Designing a minibinder against a Fodinibius plasmid stabilization protein

Target sequence: MVIKWTINAQENIRSIRDYLEGEKVHQDTISEVIGDIINVPARLKEHPKSGRKLPELDQENFREIFHNKYRIIYFLPEETPEIIYILNVIHGRQNIQPFLSHIWQRFLN

Starting binder sequence: SNKLSEKEMSKVIEKFRESVLSTFRKKLEELIKSGASEEEIKKARKVIENLEKDDDFQEYMSEFFGLQ

In silico complex, binder last:
Amino acid sequence: MVIKWTINAQENIRSIRDYLEGEKVHQDTISEVIGDIINVPARLKEHPKSGRKLPELDQENFREIFHNKYRIIYFLPEETPEIIYILNVIHGRQNIQPFLSHIWQRFLN
Amino acid sequence: SNKLSEKEMSKVIEKFRESVLSTFRKKLEELIKSGASEEEIKKARKVIENLEKDDDFQEYMSEFFGLQ
């Protein structure tokens, strides 16, 4: 079982680190926050369905785990996956409903 | 490597298209059952048709997910 991180998910991690540095958070705290986000998905190797279905979509393949204030959004390509894809890491106040609305508007015309 | 291949990226994006379509089709069914206006129903059908036929969905979603 392998966990792969999308380019966007890696950029999300960099953005979180950059934000915390700009807020003058101590490096030890930044390292702990980033380390937790990177390491929490490891539990999916043994329990790939332990995250909940993404509430914004009606599909079992898109799931999330919630850690601290962050949503770690992942994709299971099949029922018994050999690979799990981390798609995004977003702040818990964010959701994808505005994104779904954006898709709706894009394809309206 | 741990980077997504172009083939893996396409698979993720196509599954995401399917899930968005499923979500939007359920919305359309609810609009019909609730007696929504003909204009609102027409718009919903158009969104679904365009999403089903769009050749550029892969590129559009590549920017959102950064799956390149």

The target is a plasmid stabilization protein from Fodinibius, and the binder is a 68-residue, three-helix miniprotein. Binder helix 1 crosses the target's strand residues K4, Y85, F75 and F62 and its L57–Q59 loop. All three binder helices meet a largely hydrophobic helical patch formed by target F99, I103, W104 and F107, while both ends of the binder lie near target T6.

All structures and effects described here come from computer prediction, and none has been confirmed by experiment. Each round makes one swap in the reference, the best design so far, which is initially the starting binder.

1. N50I, in binder helix 2, is predicted to be very harmful. The asparagine rests against target F107 and hydrogen-bonds to its backbone, a bond that an isoleucine side chain cannot make. That loss may be the cause, but the variant cannot be placed reliably on the target, so its contacts are unknown.

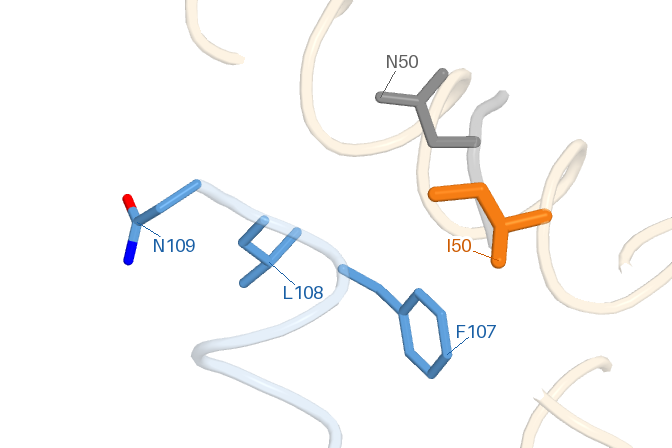
N50I beside target F107, L108 and N109, with the old side chain gray, the new one orange and target residues blue. Each close-up shows one of several predicted models, with close polar atoms joined by dashes; only those that persist from model to model count as bonds in the text.

2. K3L, in the binder's N-terminal loop, has a positive predicted effect. Lysine only grazes target K4, whereas leucine also brushes W5, I7 and Q10. Nearby, binder N2 gains a backbone hydrogen bond with target W5, and binder L4 settles against target K4 and W5. The benefit may therefore come from seating the whole loop. The K3L design becomes the reference.

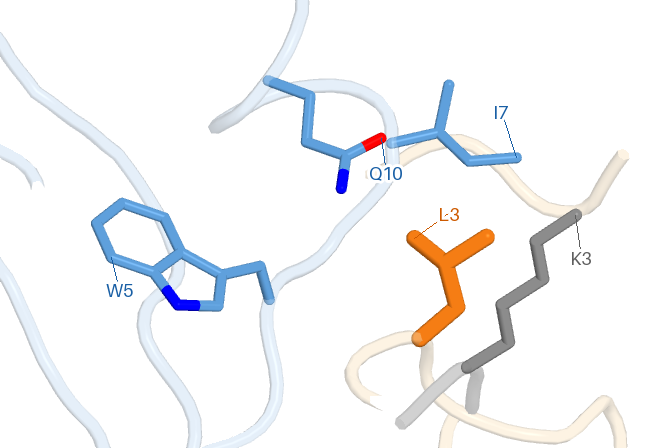
K3L with target W5, I7 and Q10.

3. E8D, in helix 1, is expected to reduce affinity. Glutamate forms a salt bridge with target K4 and a hydrogen bond with target Y85, while aspartate holds no lasting contact. The charge is the same, so a side chain one carbon shorter probably lacks the reach. Binder S22 and T23 also lose contacts with target D58.

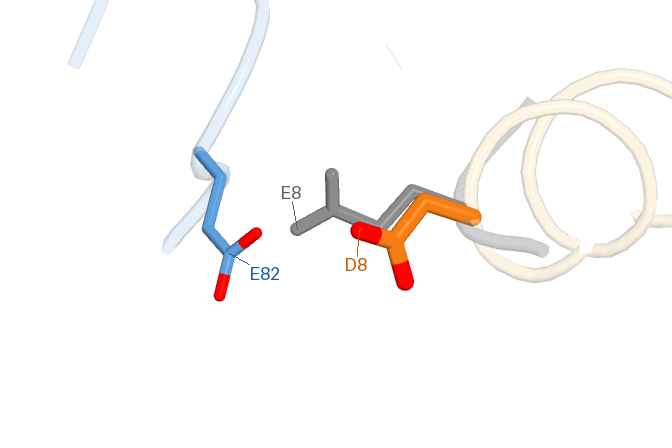
E8D near target E82, with the old binder laid onto the new pose.

4. K11M, also in helix 1, is predicted to be harmless but no real help. Lysine has no stable partner, and methionine lies against target F75 and Y85. Binder Y60, however, loses its contacts with target H102, which may offset the gain. The reference keeps K11.

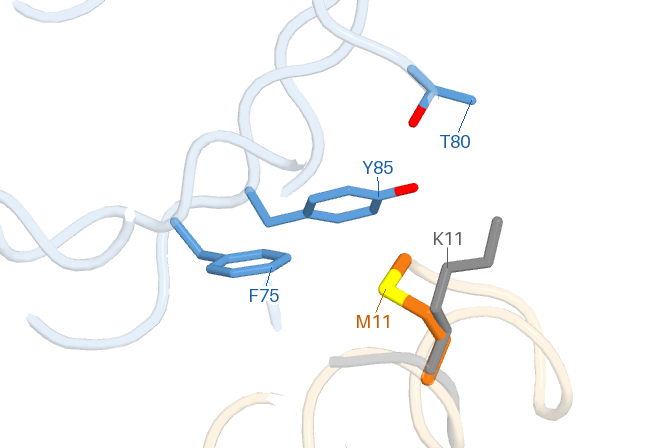
K11M with target F75, T80 and Y85.

5. With F64K, in helix 3, the design is far less likely to bind, by the model. Phenylalanine sits against target F99 and H102; lysine leaves both and makes a backbone hydrogen bond with target N8. The binder's N-terminal loop also loses contacts with target K4 and W5. A flexible, charged side chain seems a poor substitute for a ring on this aromatic surface, despite new contacts elsewhere.

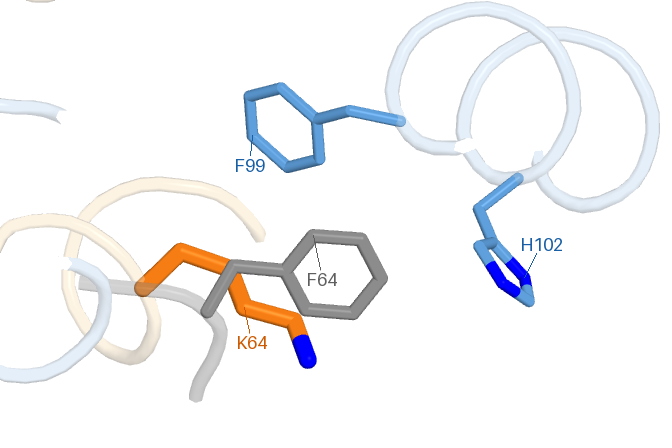
F64K beside target F99 and H102.

6. The predicted effect of L4A, in the N-terminal loop, is neutral. Leucine touches target K4, W5, T6 and Y85. Alanine retains the Y85 contact and forms a backbone hydrogen bond with W5, suggesting that main-chain pairing can compensate for lost bulk here. L4 stays in the reference.

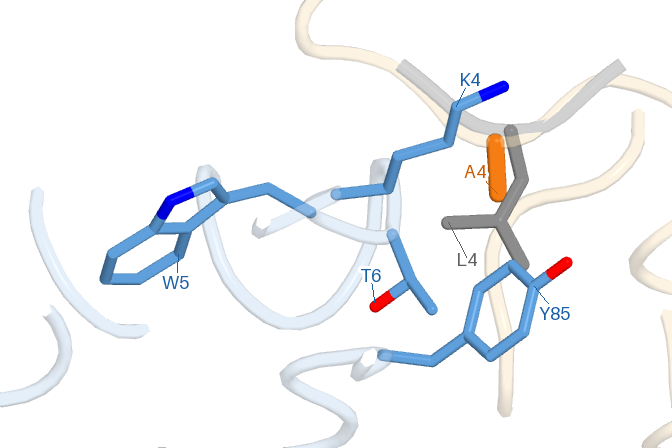
L4A with target K4, W5, T6 and Y85.

7. S19I, in helix 1, is expected to reduce affinity sharply. Serine lies against target Q59 and F62, and isoleucine adds L57. Yet binder F16 loses target L57, and binder S22 loses its hydrogen bond to target D58. The larger, branched side chain probably crowds the target loop and disturbs its neighbours' contacts.

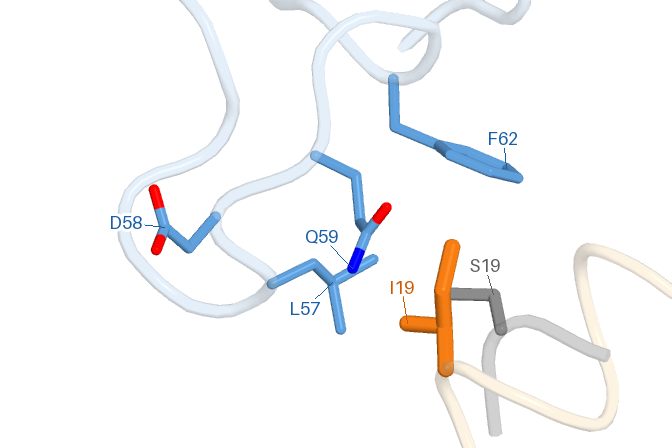
S19I with target L57, D58, Q59 and F62.

8. T23V, a turn further along helix 1, leaves predicted affinity about the same. Valine resembles threonine in shape but lacks its hydroxyl, so the hydrogen bond to the target's D58 backbone disappears. Instead, valine meets target L57 and binder V20 reaches target L100. The trade appears even, and the swap is not kept.

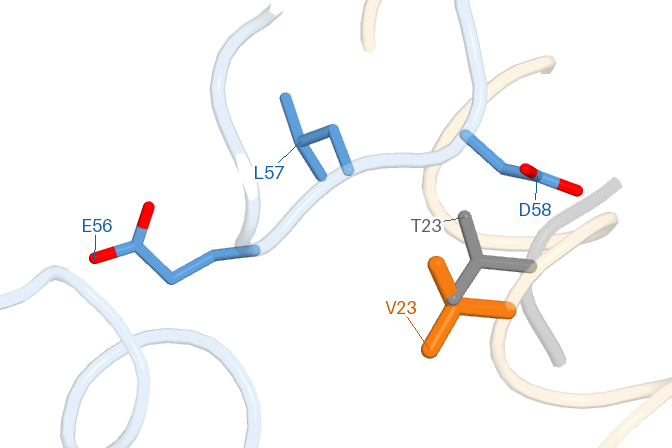
T23V beside target E56, L57 and D58.

9. For K27I, in helix 1, the predicted effect is strongly negative. Both side chains rest on target W104, and binder Q68 gains a contact with target I7, so the contacts do not explain the drop. Lysine's long, flexible chain may simply suit the tryptophan better than a branched one.

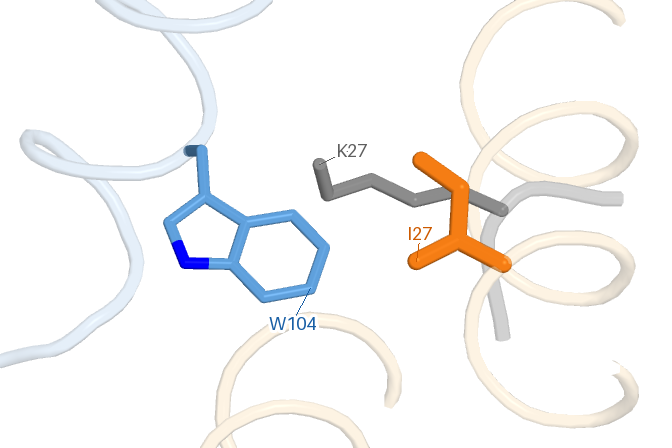
K27I next to target W104.

10. L3G, in the N-terminal loop, is predicted to be harmful. Glycine still skims target W5, I7 and Q10, much as leucine does, but binder L4 comes away from target W5. Removing the side chain probably makes the loop more mobile and harder to seat.

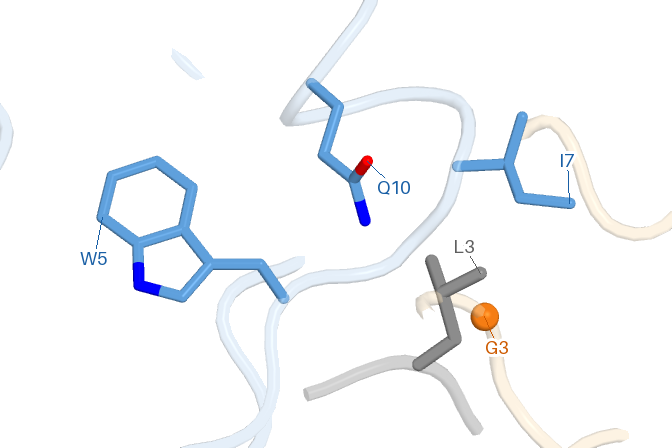
L3G with target W5, I7 and Q10.

11. E8R reverses a charge in helix 1 and, by the model, makes binding less likely. Arginine gives up glutamate's bonds to target K4 and Y85 for a salt bridge with target E82 and contact with I83. Binder N2 and L4 also lose their hold on target W5. Together with E8D, this suggests that the position needs both negative charge and sufficient length.

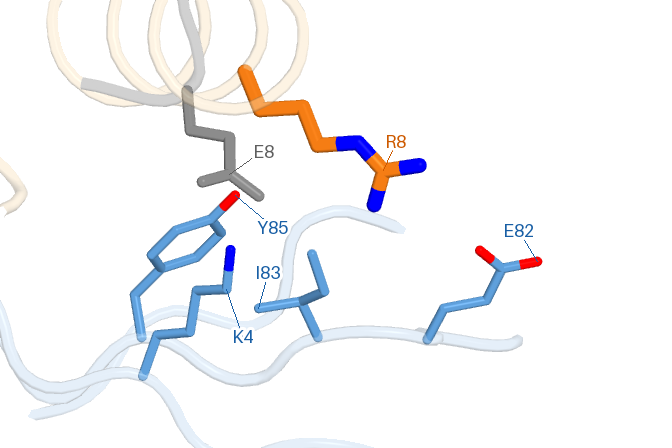
E8R with target K4, E82, I83 and Y85.

12. K27M, in helix 1, is expected to reduce affinity. Methionine touches target W104 as lysine does, so again the contacts offer no explanation. Since an unbranched replacement also falls short, though by less than isoleucine, lysine's positive charge may matter, perhaps through attraction to the aromatic ring.

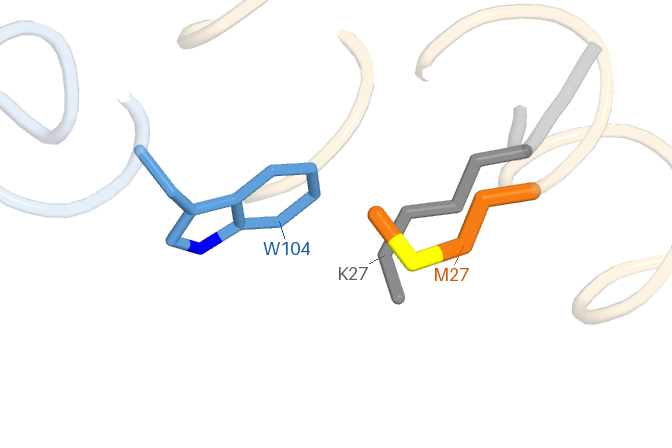
K27M next to target W104.

13. F16V, in the middle of helix 1, has a negative predicted effect. Phenylalanine spans target L57, F62, F99 and I103, linking the loop, strand and helical parts of the site. Valine reaches only F62, and binder Y60 loses target F107. Hydrophobic character alone appears insufficient without the size to fill this space.

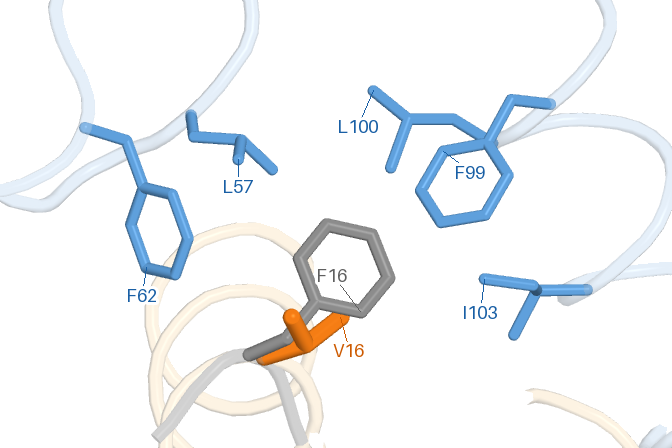
F16V among target L57, F62, F99, L100 and I103.

14. A44W, in helix 2, is predicted to be harmful. Either residue contacts target W104, but the larger one changes the surroundings: binder K43 gains that contact while binder K27 loses it, and binder F24 parts from target I103. The added ring probably disrupts a fit that alanine allows.

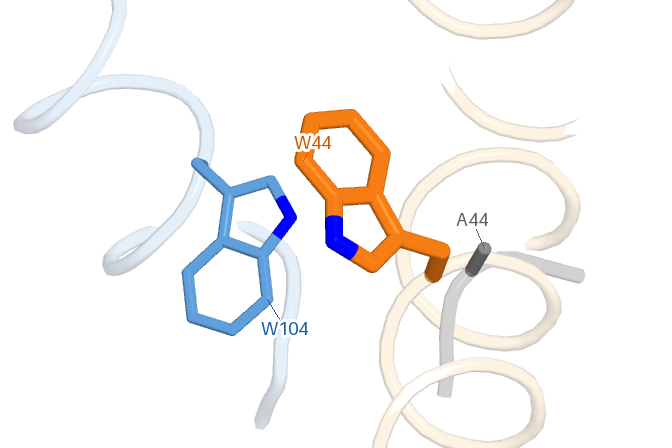
A44W beside target W104.

15. With N2T, in the N-terminal loop, the design is about as likely to bind, by the model. Both residues make the same backbone hydrogen bond with target W5. That bond uses no side-chain atoms, which plausibly explains the tolerance. The reference retains N2.

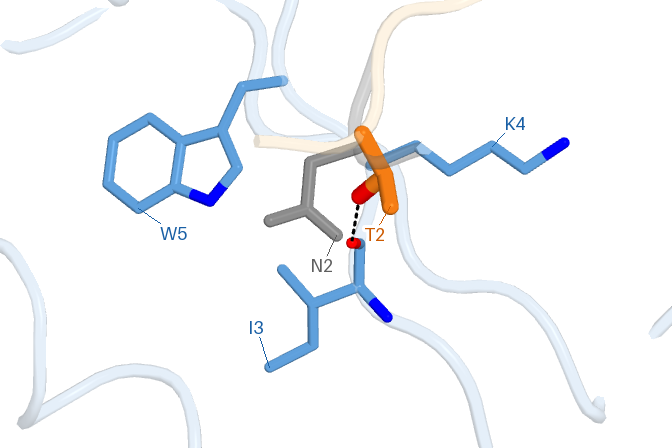
N2T with target I3, K4 and W5.

16. Y60E, in helix 3, is predicted to be harmless, with no clear gain. Tyrosine hydrogen-bonds to target H102 and leans on H102, R106 and F107. Glutamate keeps a hydrogen bond to H102 and forms a salt bridge with R106, apparently making up for the lost ring packing. The swap is not carried forward.

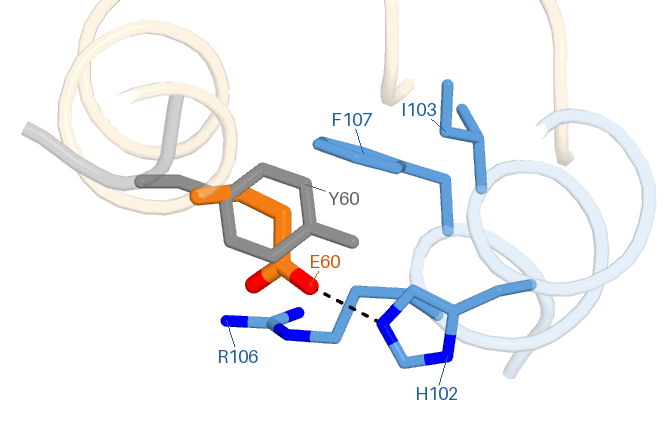
Y60E with target H102, I103, R106 and F107.

17. L3Y, in the N-terminal loop, has essentially no predicted effect. Tyrosine sits more fully against target I7 and Q10 than leucine does, without a matching benefit. Since both fare better than lysine or glycine, a sizeable uncharged side chain seems to be what suits this position. Leucine remains.

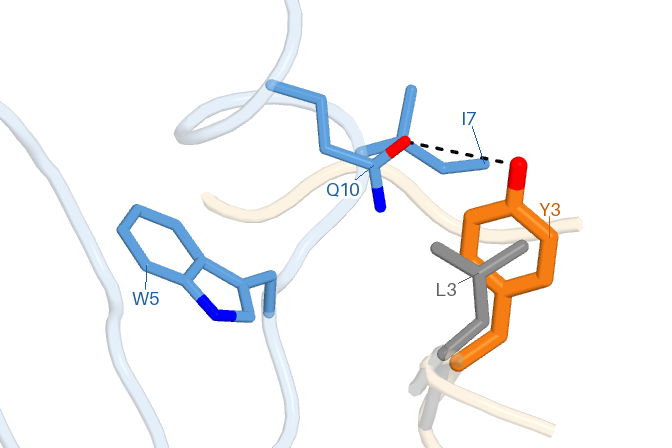
L3Y with target W5, I7 and Q10.

18. S19G, in helix 1, is expected to enhance affinity. Serine presses on target Q59 and F62, whereas glycine only brushes L57, D58 and Q59, and binder V12 now reaches target F62. Glycine usually destabilizes a helix, but here it may let the helix sit closer, consistent with isoleucine's poor showing. S19G joins K3L in the reference.

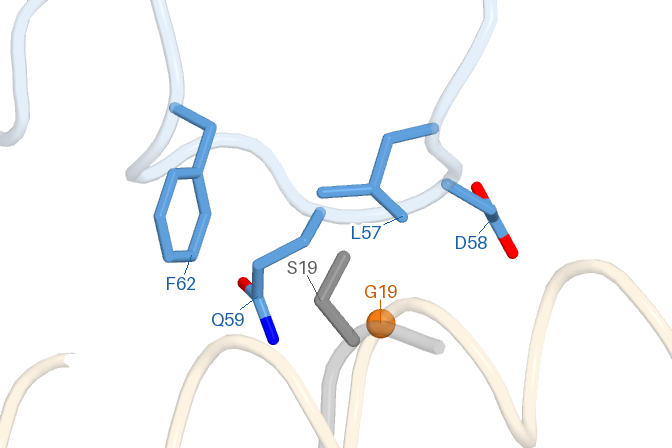
S19G with target L57, D58, Q59 and F62.

19. K15Y, in helix 1, is expected to leave affinity much as it is. Both residues lie against target N61, F62 and F75, while packing against Q59 gives way to a backbone hydrogen bond. Binder F64 loses target H102 and gains a hydrogen bond to target N8. Either long side chain seems able to cover this surface, and the reference keeps K15.

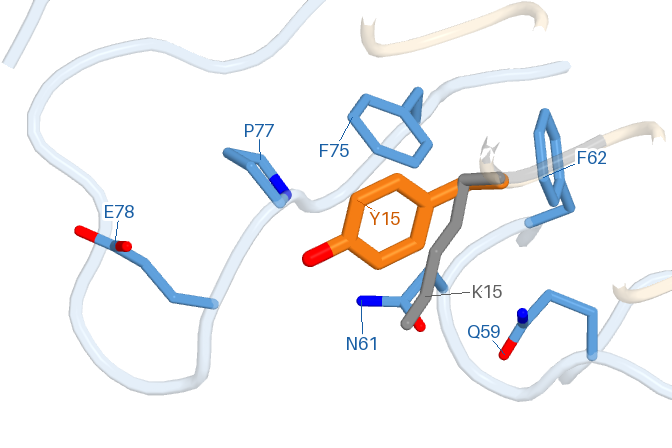
K15Y with target Q59, N61, F62, F75, P77 and E78.

The best design overall carries K3L and S19G. By the model, it is far more likely to bind than the starting binder, and its interface is predicted with confidence.

Final binder sequence: SNLLSEKEMSKVIEKFREGVLSTFRKKLEELIKSGASEEEIKKARKVIENLEKDDDFQEYMSEFFGLQ

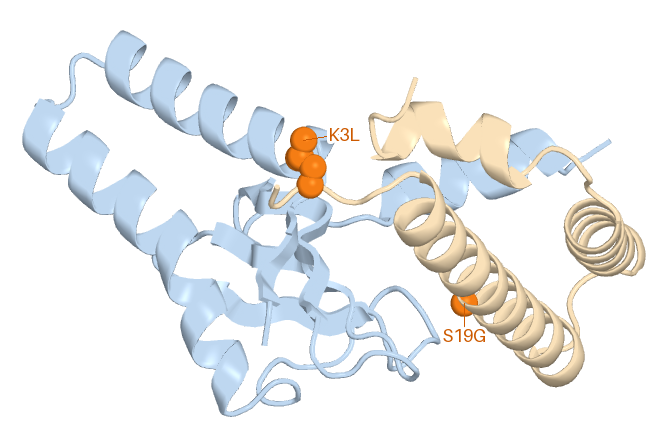
The final complex, with the target pale blue, the binder pale orange and the changes from the start, K3L and S19G, as orange spheres.

For this target, the predictions favor large aromatic side chains at binder positions 16 and 64: F16 bridging target L57, F62, F99 and I103, and F64 covering target F99 and H102. They also favor specific polar residues, namely glutamate at 8 to reach target K4 and Y85, lysine at 27 against target W104 and, on less certain structural evidence, asparagine at 50 for the target's F107 backbone.

Size matters in both directions. The modelled interface prefers glycine at binder position 19, facing the target's L57–Q59 loop, and alanine over tryptophan at 44. Position 3 does best with a substantial uncharged residue, leucine or tyrosine, near target I7 and Q10. Binder positions 2, 4, 11, 15, 23 and 60 each tolerate the one alternative tried.

The predictions argue against adding bulk at 19 or 44, shrinking 3 or 16, shortening or reversing the charge of E8, putting lysine at 64, and replacing K27 or N50 with hydrophobic residues.